The target was a bacterial VOC family protein: MKRNLQYEFHHFGIPLQDGRCEGTFSEKAGMLTSDNPGKFKVQWHRFTDDSPLHPLLKTVPHVAFKVDNLSAAIRDEDIILGPYEPIDDYFVAVINDAGVPIELIQTTLTDEELWERARTGKGSLYRK

The starting binder was a nanobody: EVQLVESGGGLVQAGGSLRLSCVASGITLEGSFTAWYRQPPGNERDWVATIFPDDGSYADSVKGRFTVSRDNAKNTLYLQMNSLEPEDTATYYCWDERNRIWGQGTLVTVSS

Here is the predicted structure of the unmutated complex.
Amino acid sequence: MKRNLQYEFHHFGIPLQDGRCEGTFSEKAGMLTSDNPGKFKVQWHRFTDDSPLHPLLKTVPHVAFKVDNLSAAIRDEDIILGPYEPIDDYFVAVINDAGVPIELIQTTLTDEELWERARTGKGSLYRK
Amino acid sequence: EVQLVESGGGLVQAGGSLRLSCVASGITLEGSFTAWYRQPPGNERDWVATIFPDDGSYADSVKGRFTVSRDNAKNTLYLQMNSLEPEDTATYYCWDERNRIWGQGTLVTVSS
Repeated sequence: MKRNLQYEFHHFGIPLQDGRCEGTFSEKAGMLTSDNPGKFKVQWHRFTDDSPLHPLLKTVPHVAFKVDNLSAAIRDEDIILGPYEPIDDYFVAVINDAGVPIELIQTTLTDEELWERARTGKGSLYRK
Repeated sequence: EVQLVESGGGLVQAGGSLRLSCVASGITLEGSFTAWYRQPPGNERDWVATIFPDDGSYADSVKGRFTVSRDNAKNTLYLQMNSLEPEDTATYYCWDERNRIWGQGTLVTVSS
């Protein structure tokens, strides 16, 4: 069952404690997300003091993988966020793997399509 | 005592509707990721719907037919299930991610 899952590296997410962070803000998550414009797949996150997200997500870097079957990937895992659809056609859950947040993504969107939908508010995370 | 208690399950004919409730005690659901899962007979538990903070997300198999909602004053999570199909037959569980607890489940049986 889980031995047949494919995990494709997608990005690292780095929580910032200070400084400014340009990017897309989600009031609902209390989180600002910015992307690395270069060749390295790194996102930066800054959190408001009242962000409802799990403490691990706000304090520990996370690694994200694309998976073919999100339901299978999260079974028997310690889920700390989701599953949910933060951007239309983009499903996410985050698990705690021995103190490390692992983001699991199920989507057919390209990175370009993903960022365009985020900018135009097409998804629960950015809808007002 | 900290617990989630589901209710509202039962036998319904295909095409019918049911509304499930999940009442929380000892914890607050507002602002949390809370979700419905289901376990069909002889199968594994699958994600159905999530609400956070007030927006619903849905598995493809139920999108358009099911609606998740929360009444903060009653500290209760709901799942409105319309256009039910035999493959929706399962034990339905609510889950609160903040406190990492499951309810006991409520059985929904959809007859053809």

The site centred on the target loop from Arg75 to Glu85, where charged residues flanked a largely hydrophobic stretch, with helical Lys28 and Ala29 nearby. Residues are numbered sequentially along each chain, not by an antibody scheme. Every structure and every effect on binding described here was computed rather than measured. Each design edited the best binder so far, the incumbent.

The first design combined F33M in CDR1 with F52T in CDR2. Binder Phe33 had rested against target Leu81, Gly82 and Tyr84, and Phe52 against target Lys28, Ala29 and Pro52. Adding these edits was predicted to make binding far weaker. No reliable complex emerged, possibly because threonine could not fill the space of an aromatic ring.

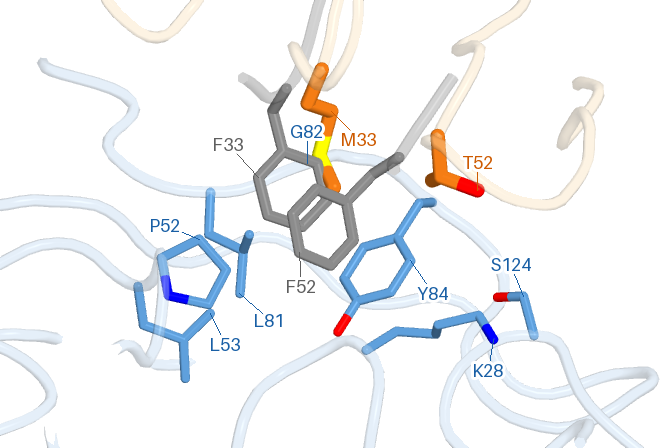
F33M and F52T near target Lys28, Leu81 and Tyr84, with old side chains gray, new ones orange and target residues blue. Throughout, dashed lines are the polar contacts of just the one model drawn; the text counts only contacts that most of the models share.

Next came T50G and D55Q in CDR2. Binder Thr50 had hydrogen-bonded to the target's Pro83 backbone and touched Tyr84, while Asp55 formed a salt bridge with target Lys28 and touched Ser124. In short, the prediction was much worse. The binder could not be placed with confidence; lost polar anchoring was a plausible cause.

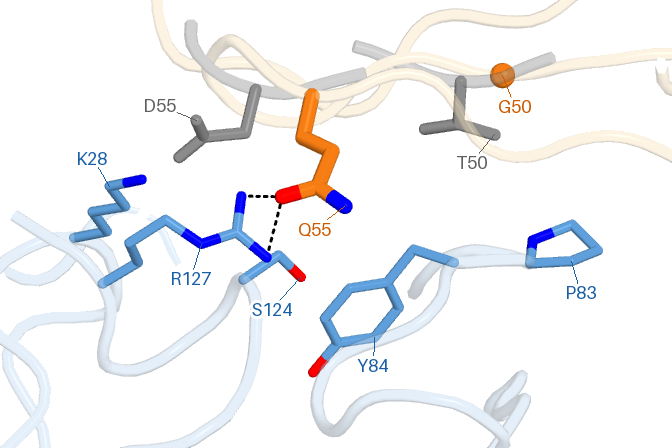
T50G and D55Q beside target Lys28, Pro83 and Ser124.

F33W and T50N changed two binder residues lying along the target's Leu81 to Tyr84 segment. Compared with the incumbent, this design showed a large loss of predicted affinity. Its placement was uncertain, but a larger ring or a more polar side chain may have fitted that surface poorly.

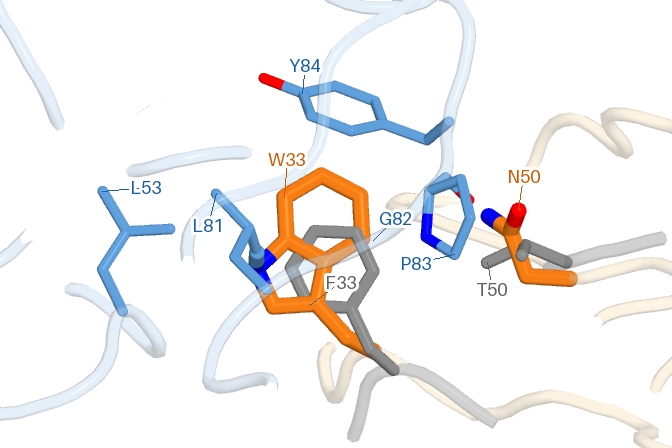
F33W and T50N along target Leu81 to Tyr84.

F33P was paired with R100Y in CDR3. Binder Phe33 had covered target Leu81, Gly82 and Tyr84, while Arg100 made a salt bridge to target Asp78 and a hydrogen bond to the Ile79 backbone. These edits were expected to weaken binding. Pro33 reached only target Leu81, and Tyr100 lay against target His54 and Ile80 without arginine's polar bonds. Either loss could have mattered.

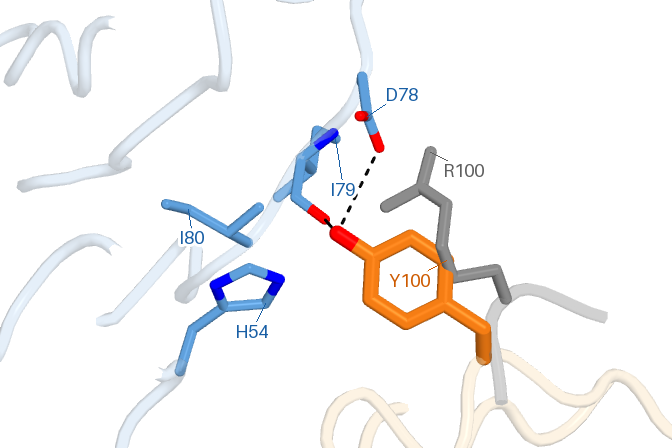
R100Y among target His54, Asp78, Ile79 and Ile80.

F52W alone enlarged the binder ring that met target Lys28, Ala29 and Pro52. In a word, the prediction was better, and this design became the incumbent. Trp52 kept target Lys28 and Ala29 and exchanged Pro52 for Leu53 and Tyr84, suggesting that the broader indole bridged helix and loop more fully. Elsewhere, hydrogen bonds appeared to target His54, Ser71 and Arg75.

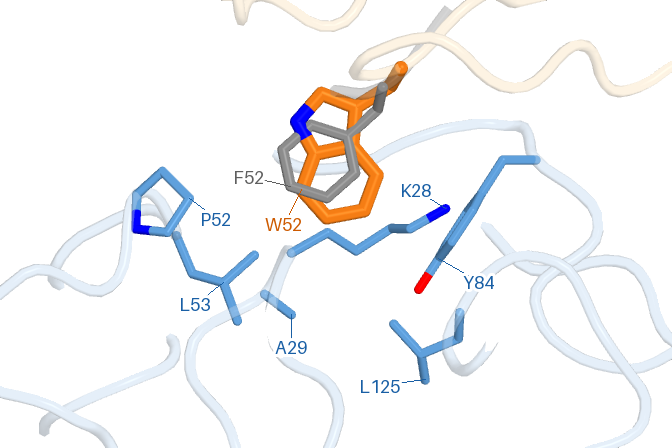
F52W amid target Lys28, Ala29, Leu53 and Tyr84.

T50K and W95N replaced binder Thr50, bonded to the target's Pro83 backbone, and CDR3's Trp95, which had no lasting target contact. Against the incumbent, computed affinity fell sharply. With no dependable complex, the cause was unclear: lysine may have crowded the interface, or Trp95 may have supported the binder's own fold.

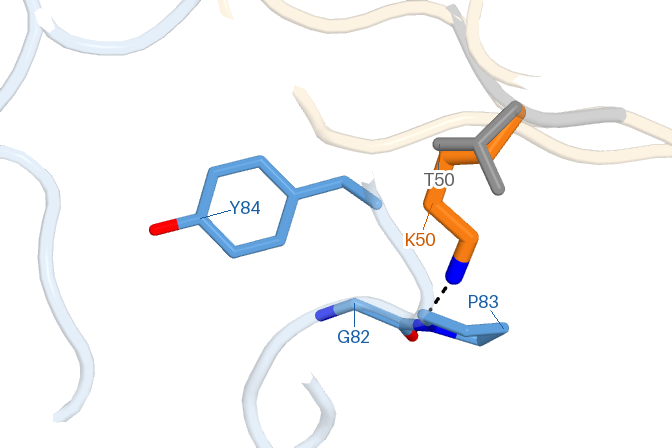
T50K beside target Gly82, Pro83 and Tyr84.

W52A came with E97Q in CDR3. Binder Trp52 had spanned target Lys28, Ala29, Leu53 and Tyr84, and Glu97 had touched target Ile80. Adding the pair was predicted to loosen binding greatly. Ala52 retained only target Tyr84, whereas Gln97 gained a hydrogen bond to the target's Ile80 backbone, so the missing ring seemed the likelier cause.

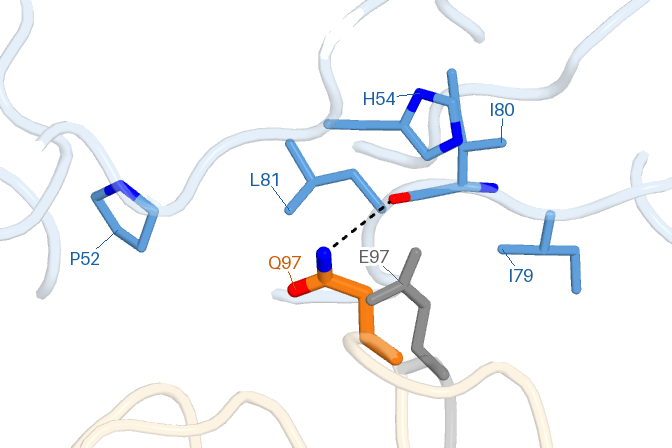
E97Q near target Ile80 and Leu81.

F33G and S57K followed. Binder Phe33 had lain over target Leu81, Gly82 and Tyr84; CDR2's Ser57 had nestled against target Tyr84 and Glu85, bonding to the latter's backbone. Put briefly, the forecast was far worse. No convincing arrangement was found, perhaps because glycine left a hollow or lysine needed too much room.

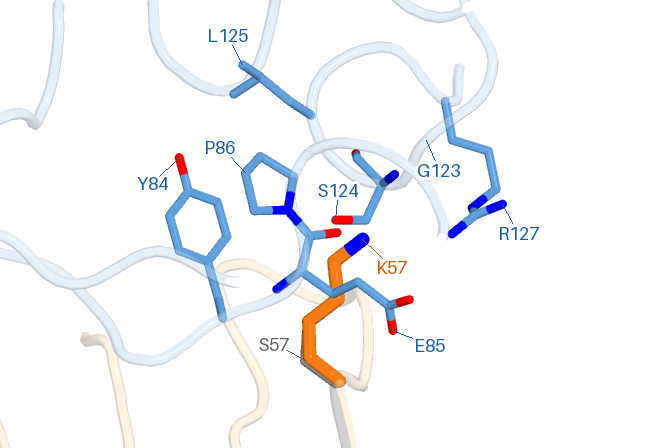
S57K, laid onto the earlier design's pose, near target Tyr84, Glu85 and Ser124.

S57R and Y58F altered the same binder serine and its neighbour Tyr58, which only grazed target Glu85 and Phe91. Relative to the incumbent, the design lost much of its modelled affinity. Again the binding geometry was unresolved. Together with the lysine design, this suggested that position 57 disfavored long, positive side chains despite the target glutamate nearby.

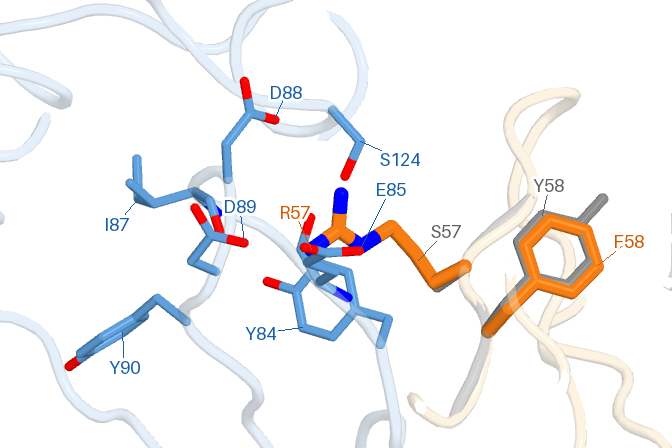
S57R and Y58F, laid onto the earlier design's pose, near target Tyr84, Glu85 and Asp88.

F33M returned alongside P53G in CDR2. Binder Phe33 had contacted target Leu81, Gly82 and Tyr84, and Pro53 had leaned on target Lys28. These edits were expected to tighten binding, and both were carried forward. Met33 preserved the ring's contacts. Binder Trp52 gained a backbone hydrogen bond to target Lys28 and contact with Leu125, and binder Glu97 bonded to the target's Leu81 backbone, although some framework bonds disappeared. Glycine may have let CDR2 settle differently. Methionine's acceptability here also pointed toward F52T as the first design's problem.

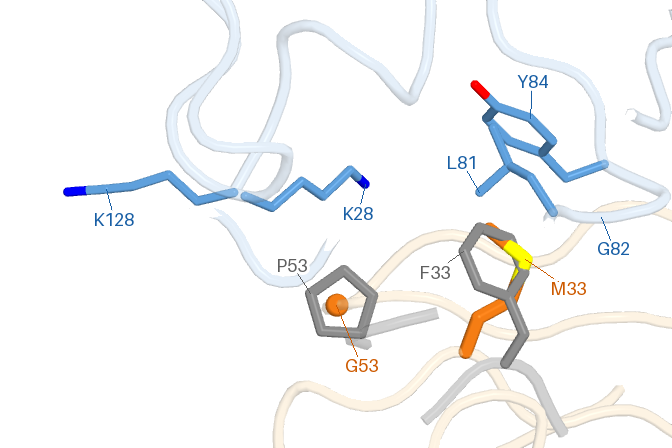
F33M and P53G with target Lys28, Leu81, Tyr84 and Lys128.

D54S in CDR2 accompanied R98F in CDR3. Binder Asp54 had shared a backbone-to-backbone hydrogen bond with target Lys128, and Arg98 had scarcely reached target Pro52. The computed verdict, in a word, was better, making this the incumbent. Ser54 kept the backbone bond, while Phe98 settled against target Pro52 and Leu53. That nonpolar patch probably suited a ring better than a charge, though neither edit was tested alone.

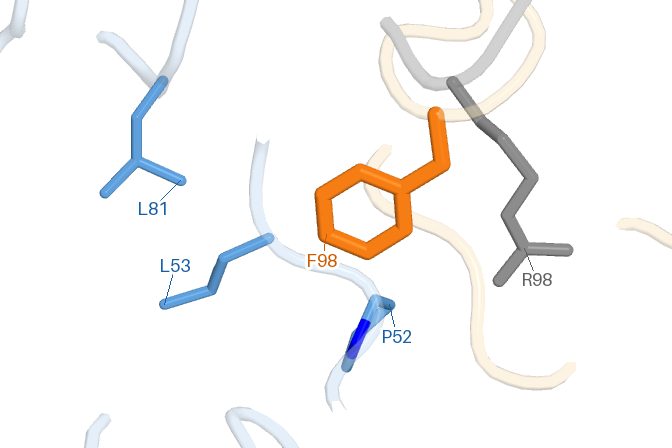
R98F beside target Pro52, Leu53 and Leu81.

W52P was then combined with E97Q. Binder Trp52 had engaged target Lys28, Ala29, Tyr84 and Leu125, and Glu97 the backbone of target Leu81 and Gly82. Compared with the incumbent, predicted affinity dropped steeply. Gln97 still bonded to the target loop, but Pro52 made only glancing contacts, and binder Asp55 lost its salt bridge to target Lys28. Proline probably both removed packing and distorted CDR2.

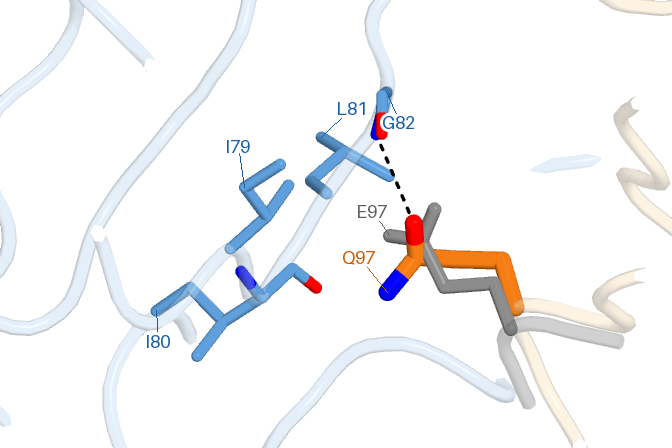
E97Q along target Ile79 to Gly82.

S54A and S57A removed two binder hydroxyls. Ser54 had bonded through its backbone to target Lys128, and Ser57 to the backbone of target Glu85. Adding them was predicted to leave binding about the same, so the incumbent stayed. Both bonds vanished, yet Ala57 still fitted against target Tyr84 and Glu85, suggesting that size mattered more there than hydrogen bonding.

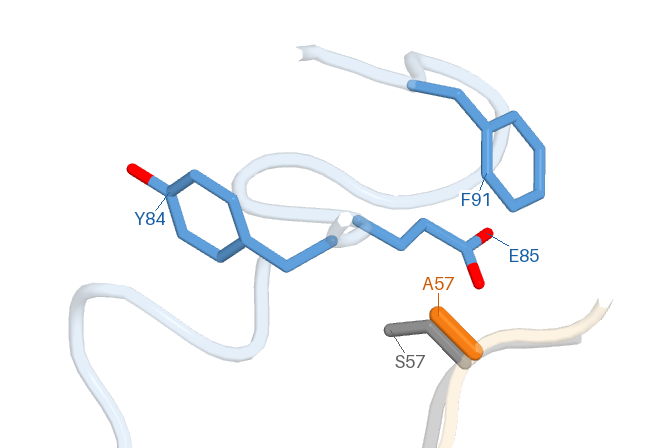
S57A near target Tyr84, Glu85 and Phe91.

G53P and R100Y changed binder Gly53, which brushed target Lys28 and Lys128, and Arg100, which held target Asp78 and Ile79. In a word, the prediction was worse. Pro53 regained contact with target Lys28, but Tyr100 only skimmed the surface, and binder Trp52 lost target Leu125. A stiffer CDR2, the missing salt bridge, or both could have been responsible.

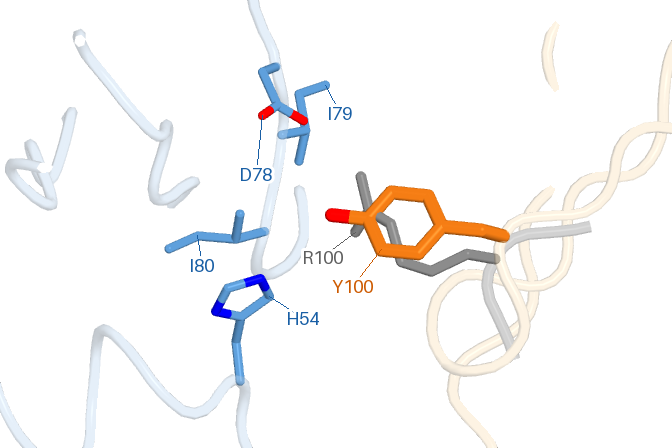
R100Y beside target His54, Asp78, Ile79 and Ile80.

T50S and F98S shortened binder Thr50, then touching target Pro83 and Tyr84, and Phe98, which covered target Pro52 and Leu53. Beside the incumbent, this design showed a loss of modelled affinity. Ser50 kept the bond to the target's Pro83 backbone but not the Tyr84 contact, and Ser98 found no stable partner. Reduced nonpolar packing was the likely cost.

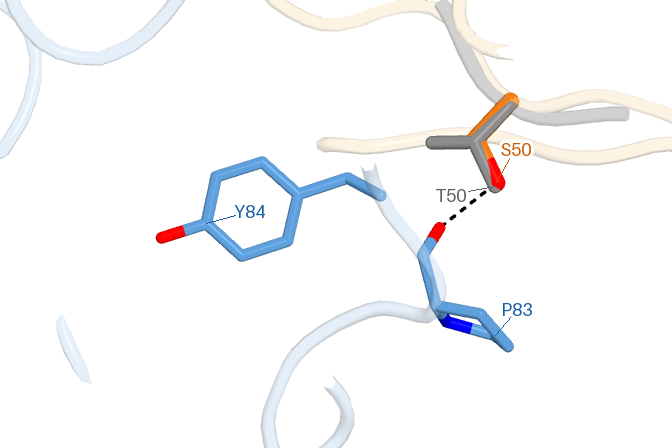
T50S next to target Pro83 and Tyr84.

G53A and S57G altered binder Gly53, lightly touching target Lys28 and Lys128, and Ser57, seated against target Tyr84 and Glu85. The edits were expected to make binding much weaker. Ala53 remained peripheral, while Gly57 hardly met target Glu85. Since alanine had been tolerated at 57, the lost beta carbon may have mattered, although a methyl group at 53 could also have constrained the loop.

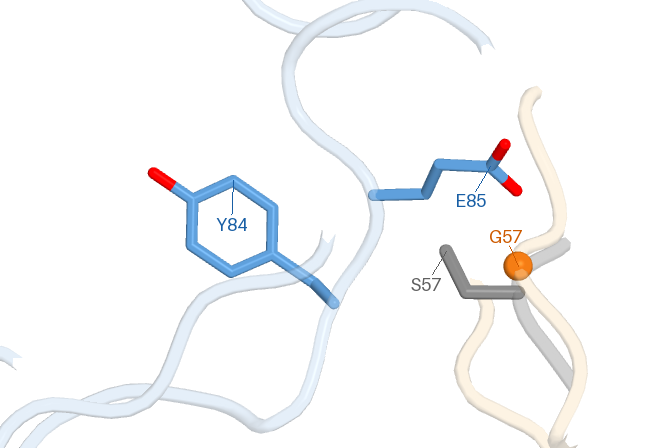
S57G next to target Tyr84 and Glu85.

The best design overall carried F33M, F52W, P53G, D54S and R98F. It had a confidently modelled interface and was predicted to bind far better than the starting nanobody.

Its sequence was: EVQLVESGGGLVQAGGSLRLSCVASGITLEGSMTAWYRQPPGNERDWVATIWGSDGSYADSVKGRFTVSRDNAKNTLYLQMNSLEPEDTATYYCWDEFNRIWGQGTLVTVSS

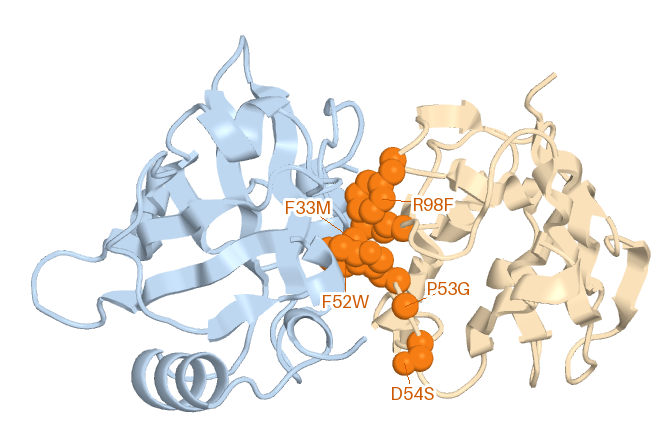
The final complex, with the target pale blue, the binder pale orange and side chains that differ from the start as orange spheres.

The predictions favored a binder that covered the target's nonpolar patches and secured their edges with polar bonds. The clearest preference was a large aromatic at binder position 52, best of all tryptophan, between target Lys28 and Tyr84. The others rested on paired edits: methionine or phenylalanine at 33 over target Leu81, phenylalanine at 98 against target Pro52 and Leu53, threonine at 50 beside target Pro83, flexible glycine at 53, and serine or alanine at 57. Favored designs also kept binder Asp55 and Arg100 opposite target Lys28 and Asp78, along with the unedited framework contacts of Asp46 with target Arg75 and Trp47 with target Pro83 and Phe91. The predictions argued against removing the ring at 52, giving up the charges at 55 or 100, and placing either glycine or a long, positive side chain at 50 or 57.